# Changes to a minibinder against leucine-responsive regulatory protein

The target was the leucine-responsive regulatory protein from Alphaproteobacteria.

Target sequence: MDRFDALILNALQDNARLTAEALSTTVGLSPDACRKRLAKLRASGIIEAEIAVLDPKSVDRGLLLIVEVSLQKERLSDIDAFKARMRAAPEVMQCYYVTGDADFVLILSAADMTDYEAFTRRHFFGDDNVLKFRSSAVMDRVKAGFALPVAPR

Starting binder sequence: MSILELVERIIERLEKDPSQLGALASGEPAEFSETAEVKGDIYSLRVAISMDENGELVAQPLSYSYERKKN

Predicted structure:
Amino acid sequence: MDRFDALILNALQDNARLTAEALSTTVGLSPDACRKRLAKLRASGIIEAEIAVLDPKSVDRGLLLIVEVSLQKERLSDIDAFKARMRAAPEVMQCYYVTGDADFVLILSAADMTDYEAFTRRHFFGDDNVLKFRSSAVMDRVKAGFALPVAPR
Amino acid sequence: MSILELVERIIERLEKDPSQLGALASGEPAEFSETAEVKGDIYSLRVAISMDENGELVAQPLSYSYERKKN
């Protein structure tokens, strides 16, 4: 990872639709050099995904929740079953298997608390291995993103 | 126990308490909590309650928690 790759990766994290021409101005390389580096970076797998990020309120998903979940049985098969269930649920934006008091931390979207309650009936109360969960409504999304600060070596 | 049932319990308690209703009528929201035990399972809710321009109570749930009875 040299300084030019770091500059390209940092710029793409702000806007993945940047052209080689736009990057050349910011990075200080020719457009052809940026194209070659972009192709290599995309082929390497260092860029995990390029996705649209939606405004939750604009799509009637304006209630965001952070949920901590603890399981009764914590065998590897039990952990994997919960992972699979959460991976399949479209309401679940993020699911982390964590250290600490809870086993999982989830980031969820719902239209409102009634919609969220229906989710809990399907996926928490409908799973007898869920020992406890704690939901906190997000009052303000102060900063929510995937950006990683990239430094040259 | 559902979020709506817990909210209803809080609202019913508030509607019977003139001092708390008076504070809400000043226009400032306040936080309330309700905990219920059903067959050993614990349900908890935290909610912000305010009063709208028509004098109706409006609830905004802040936190909802559940703990299953351990065997």
């Amino acid at each position: 990872m040299d300084r030019f790759d770091a500059l390209i990766l940092n710029a793409l994290q702000d806007n993945a639709r940047l052209t080689a021409e736009a990057l050349s101005t910011t990075v200080g390389l020719s457009p052809d050099a940026c194209r070659k580096r972009l192709a290599k970076l995309r082929a390497s797998g260092i860029i995990e995904a390029e996705i649209a990020v939606l405004d939750p309120k604009s799509v009637d998903r304006g209630l965001l929740l952070i949920v901590e979940v603890s399981l009764q049985k914590e065998r590897l098969s039990d952990i994997d079953a919960f992972k699979a269930r959460m991976r399949a649920a479209p309401e679940v934006m993020q699911c982390y298997y964590v250290t600490g008091d809870a086993d999982f931390v989830l980031i969820l979207s719902a239209a409102d608390m009634t919609d969220y309650e229906a989710f809990t009936r399907r996926h928490f109360f409908g799973d007898d291995n869920v020992l406890k969960f704690r939901s906190s409504a997000v009052m303000d999304r102060v900063k929510a993103g995937f950006a990683l600060p990239v430094a040259p070596r | 126990m559902s979020i709506l049932e817990l909210v209803e319990r809080i609202i019913e308690r508030l509607e019977k308490d003139p001092s708390q209703l008076g504070a809400l009528a000043s226009g400032e929201p306040a936080e309330f909590s309700e905990t219920a035990e059903v067959k050993g399972d614990i349900y908890s809710l935290r909610v912000a309650i305010s009063m709208d321009e028509n004098g109706e109570l409006v609830a905004q749930p802040l936190s909802y928690s559940y703990e299953r009875k351990k065997n």

Nothing here was measured; every structure and outcome came from a computer prediction.

Design 1. Y66I was predicted to bind far worse than the starting binder, which remained the parent. On the binder's third strand, Tyr66 had rested against the target's Phe125 and Phe133 and hydrogen-bonded to Phe133, backbone to backbone. With isoleucine, the model could not place the binder reliably. A shorter, branched side chain probably could not replace tyrosine against these two rings.

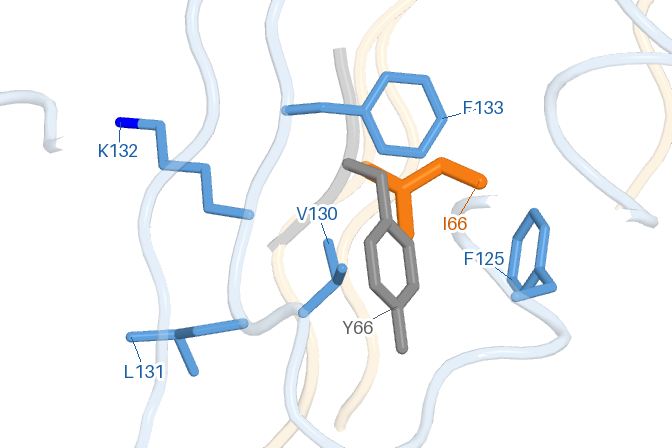
Y66I beside target Phe125 and Phe133, with the old side chain in gray, the new one in orange and target residues in blue. Throughout, dashed lines are the polar contacts of just the one model drawn; a bond that most other predictions lack is treated as absent in the text.

Design 2. S2G was favored by the calculation and became the parent. Ser2, just ahead of the binder's first helix, had lain against the target's Glu117, which glycine only grazed. The backbone of binder Leu4 gained a hydrogen bond to Glu117, while binder Ser63 lost one to the backbone of target Ser135. Removing the side chain may have let the glutamate reach the start of the helix, where free backbone NH groups suit a negative charge.

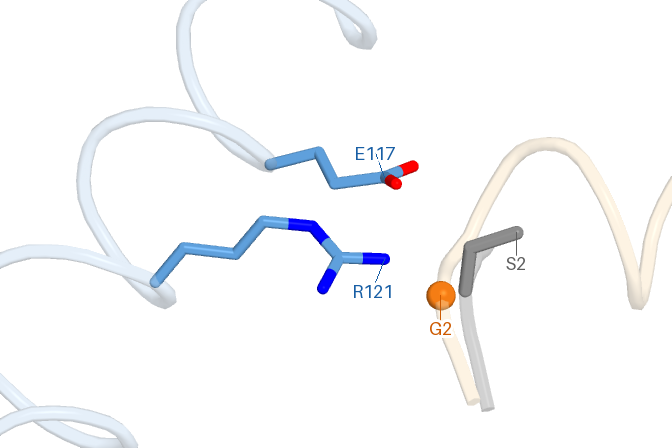
S2G with target Glu117 and Arg121.

Design 3. I3P+P61L+Y64F was predicted to boost binding, and all three changes were carried forward. In the binder's helix, Pro3 kept isoleucine's contacts with target Met113, Tyr116 and Glu117, though, lacking an NH, it gave up a backbone hydrogen bond to Glu117. On the third strand, Leu61 met target Tyr116, whereas proline had met Leu63 and Met113. Phe64 lost one of two hydrogen bonds to target Ser135 but touched Tyr116 and Phe125 as well as Phe133. Fuller burial of the target's aromatic rings may explain the gain, although no single change could be credited.

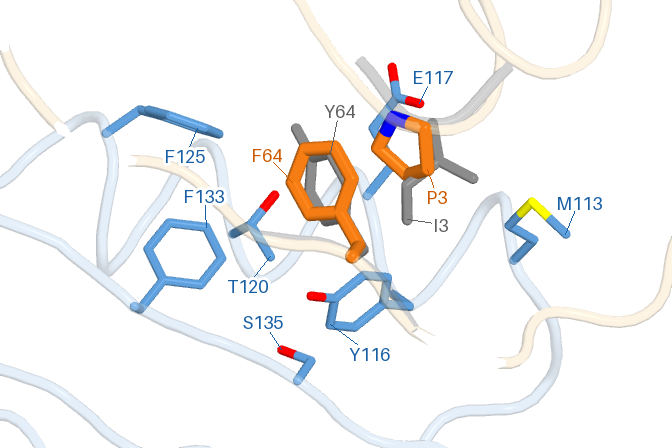
Y64F and I3P among target Met113, Tyr116, Glu117, Phe125 and Phe133.

Design 4. S63D+Y66S+R68I was much less likely to bind, by the model, and was dropped. No dependable arrangement of the complex emerged. In the parent, Ser63 had made little contact, but Arg68, in the loop after the third strand, had touched target Asp128 and Leu131 and hydrogen-bonded to the backbones of Val130 and Leu131. Given design 1, losing the binder's Tyr66 may have been enough by itself.

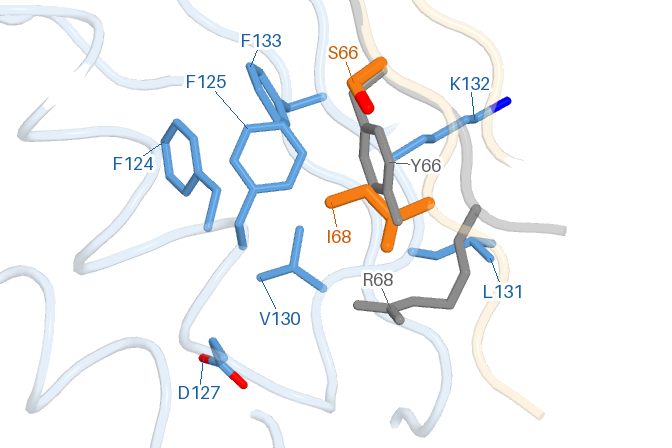
R68I and Y66S near target Phe125, Val130, Leu131 and Phe133.

Design 5. L4F was predicted to diminish binding, so leucine stayed. Both side chains reached from the binder's helix to target Met113 and Thr114, but Phe4 lost the contact with Glu117 and the backbone hydrogen bond to it. The bulkier ring may have nudged the end of the helix away from the glutamate.

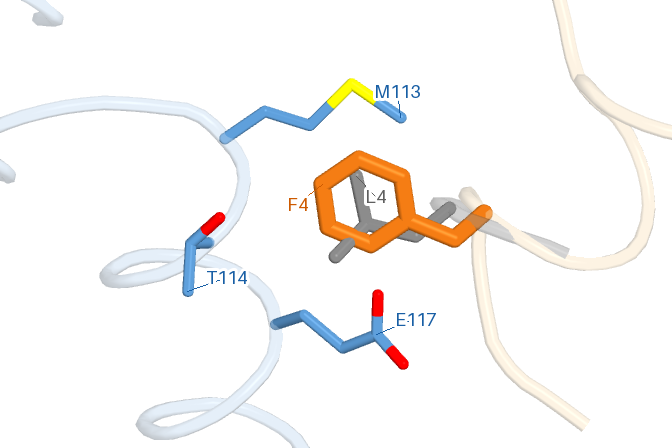
L4F against target Met113, Thr114 and Glu117.

Design 6. S65T left predicted binding about the same and was not kept. On the binder's third strand, Ser65 had leaned on target Arg134, whereas threonine only brushed Arg134 and Phe133. Threonine generally suits strands, but that brought no evident advantage here.

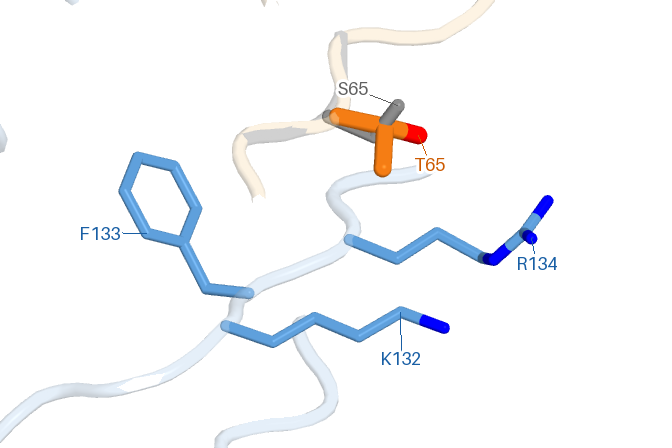
S65T alongside target Lys132, Phe133 and Arg134.

Design 7. F32I+S63R+S65E was neither favored nor disfavored by the calculation, and the parent stood. Position 32, on the binder's first strand, had no lasting target contact with either side chain. On the third strand, Glu65 formed a salt bridge with target Arg134, but Arg63 brought a positive charge close to the same arginine. Attraction and repulsion may have cancelled. Binder Leu61 also picked up target Met113.

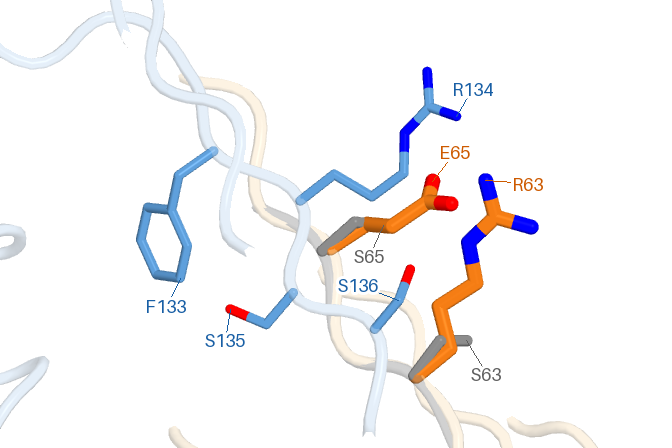
S65E and S63R around target Arg134.

Design 8. G2T+L4E+Y43F was predicted to be very harmful and was discarded. Thr2 pressed against target Glu117, while Glu4 hydrogen-bonded to Thr114 but lost leucine's contact with Met113 and its backbone bond to Glu117. Binder Pro3, Leu61 and Phe64 all came off target Tyr116, although Phe64 gained a hydrogen bond to Ser135. On the second strand, Phe43 touched target Phe125 as tyrosine had. The changes near the start of the helix therefore seemed the likelier cause, perhaps partly because Glu4 put an acid near the target's own glutamate.

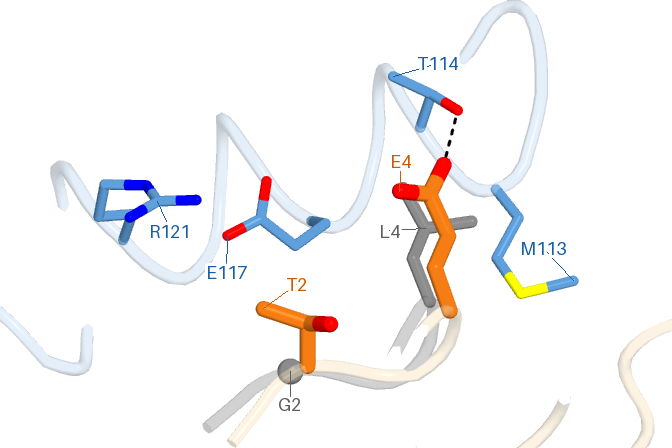
L4E and G2T with target Met113, Thr114 and Glu117.

Design 9. T35S made essentially no difference to predicted binding and was not adopted. Neither threonine nor serine at this spot on the binder's first strand held a consistent contact with the target, which probably explains the indifference.

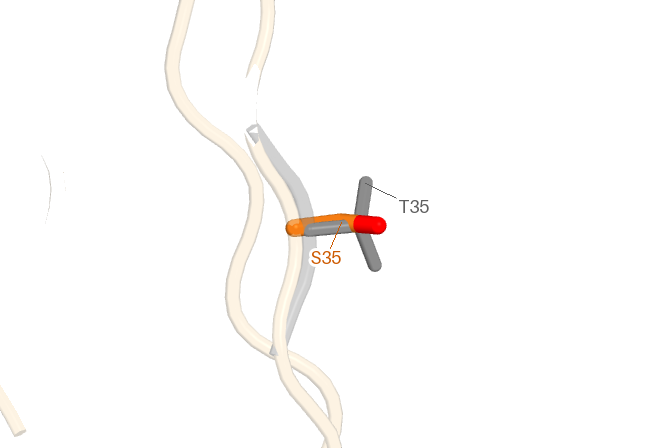
T35S, with no target residue near enough to be drawn.

Design 10. L4I was predicted to be harmless but no help, so the parent was retained. Isoleucine preserved the helix's contacts with target Met113, Thr114 and Glu117, including the backbone hydrogen bond. Unlike phenylalanine, a side chain of leucine's size apparently fitted without disturbing that bond.

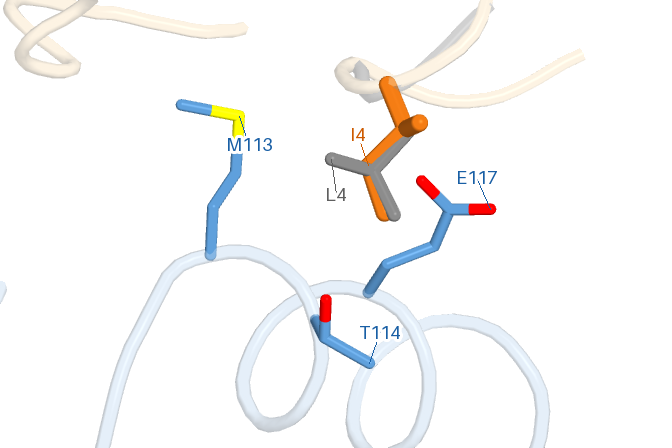
L4I next to target Met113, Thr114 and Glu117.

Design 11. Q60Y+F64R+Y66F was strongly disfavored by the calculation and went no further. With these three changes on the third strand, the model found no convincing position for the binder. Gln60 had only skimmed the target, and Phe66 retained a ring, but Phe64 had been nestled among target Tyr116, Phe125 and Phe133. Putting a charge into that aromatic patch was a plausible cause, though it was not tested alone.

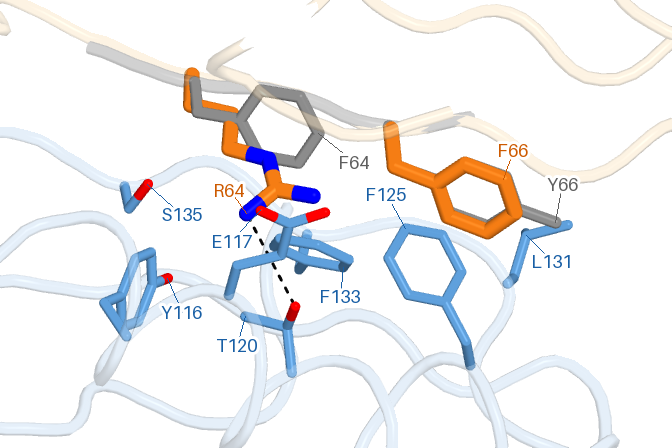
F64R and Y66F by target Tyr116, Phe125 and Phe133.

Design 12. L62Y was about as likely to bind as the parent, by the model, and was set aside. Like leucine, tyrosine on the binder's third strand lay against target Met139 and paired with the backbone of Ala137. Such pairing uses only main-chain atoms, which may explain the tolerance.

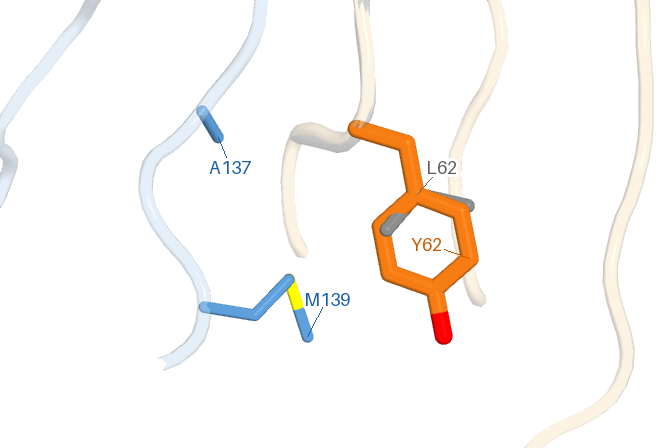
L62Y with target Ala137 and Met139.

Design 13. M1F+P3V+Q60L was predicted to bind worse, leaving the parent in place. Binder positions 1 and 60 made only glancing contacts before and after. Val3 kept target Met113 and Glu117 but lost Tyr116. Binder Leu4 also lost its backbone hydrogen bond to target Glu117, and binder Glu5 came close to that like charge. Together these shifts suggested a less well seated helix.

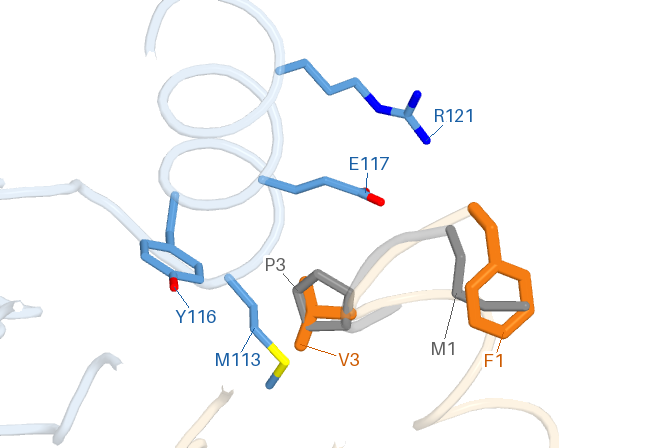
P3V and M1F near target Met113, Tyr116, Glu117 and Arg121.

Design 14. L4A+V7S+L62R had little net effect on predicted binding and was not carried forward. In the helix, Ala4 lost leucine's side-chain contacts and Ser7 scarcely reached target Met113, which valine had covered. However, the backbone bond from Ala4 to target Glu117 survived, and binder Leu61 gained contact with Met113, perhaps compensating. Arg62 met target Ala137 and Met139 as leucine had.

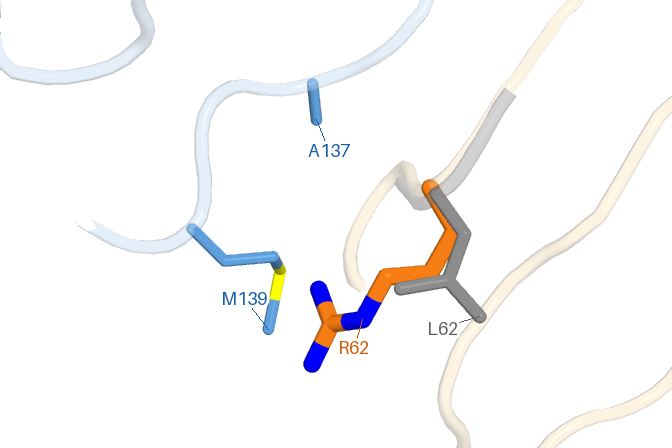
L62R beside target Ala137 and Met139.

Design 15. F64Y was predicted to be neutral, and the parent kept phenylalanine. The restored tyrosine touched the same target rings, Tyr116, Phe125 and Phe133, and retained the backbone pairing with Ser135. Because this reversed one part of design 3 at no clear cost, that earlier gain probably owed more to I3P, P61L or both.

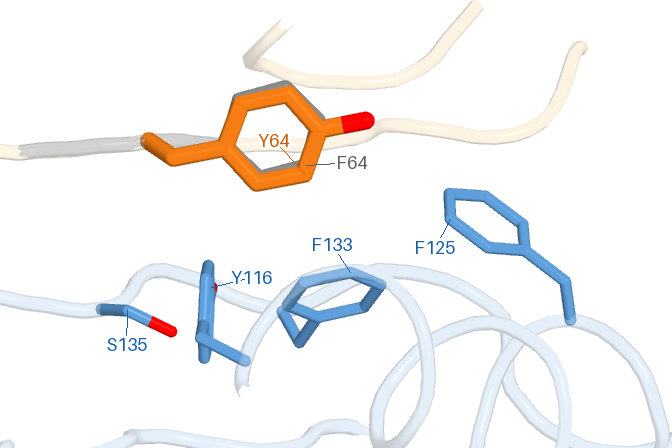
F64Y among target Tyr116, Phe125, Phe133 and Ser135.

Design 16. G2T+Q60V+E67S was disfavored by the calculation and was not kept. On the third strand, Val60 lost glutamine's faint contacts, and Ser67 hardly reached target Lys132, against which Glu67 had rested. Losing that oppositely charged neighbor may have mattered, but the changes were not separated. Binder Thr2 gained a hydrogen bond to target Glu117, and binder Leu61 a contact with target Met113, so new contacts did not guarantee a better prediction.

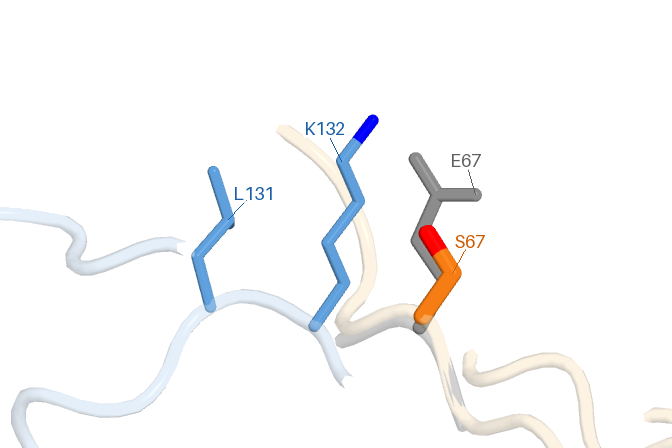
E67S with target Leu131 and Lys132.

Design 17. L61A+F64Y+E67D was predicted to diminish binding greatly and was rejected. Ala61 touched target Met113 instead of Tyr116, and Tyr64 kept only Phe133 of the three target rings, despite an extra hydrogen bond to Ser135. Binder Pro3 also left target Tyr116, and binder Val7 left Met113. Since Asp67 still met target Lys132 and F64Y alone had been neutral, shrinking Leu61 was the likeliest cause.

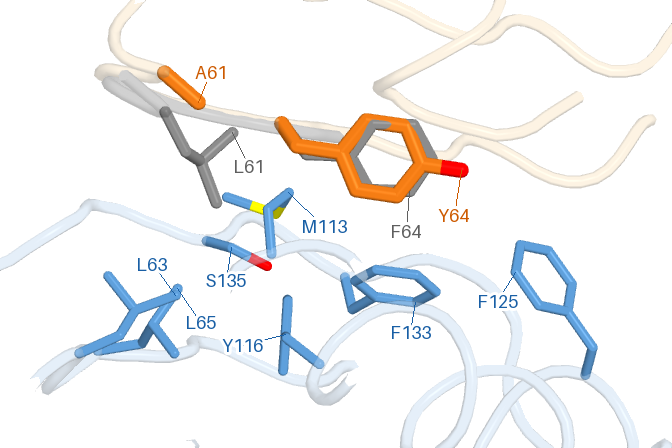
F64Y and L61A near target Met113, Tyr116, Phe125 and Phe133.

The best overall was design 3, which carried S2G+I3P+P61L+Y64F relative to the starting binder. It was predicted to bind far better than the start, and its interface was modelled with confidence.

Final binder sequence: MGPLELVERIIERLEKDPSQLGALASGEPAEFSETAEVKGDIYSLRVAISMDENGELVAQLLSFSYERKKN

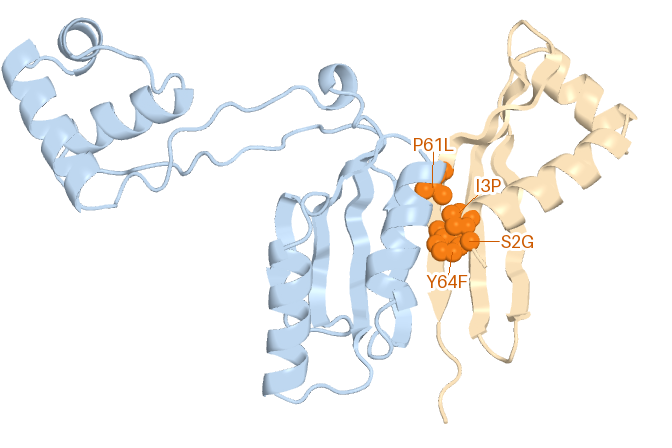
The whole final complex, with the target in pale blue, the binder in pale orange and the side chains that differ from the start as orange spheres.

Against this target, the predictions favored a binder that paired with the target's strand, through backbone hydrogen bonds from binder positions 62, 64, 66 and 68 to target Ala137, Ser135, Phe133 and Leu131, respectively. They also favored covering the target's Tyr116, Phe125 and Phe133 with large, mostly nonpolar side chains: leucine at 61, phenylalanine or tyrosine at 64, and tyrosine at 66. Binder Tyr43, Glu67, Arg68 and Lys70 added contacts whose individual worth was not tested.

At the binder's helix, the preferred combination was glycine at 2, proline at 3 and an aliphatic residue such as leucine or isoleucine at 4, with the backbone of position 4 hydrogen-bonded to target Glu117. Binder positions 35, 62 and 65 tolerated the substitutions tried.

The calculations argued against isoleucine at binder position 66 and phenylalanine at 4. Less certainly, because these came with other changes, they argued against serine at 66, arginine at 64, alanine at 61, glutamate at 4, valine at 3 and threonine at 2. Every design that lost contact with target Tyr116, or lost the backbone bond from position 4 to target Glu117, was predicted to bind worse.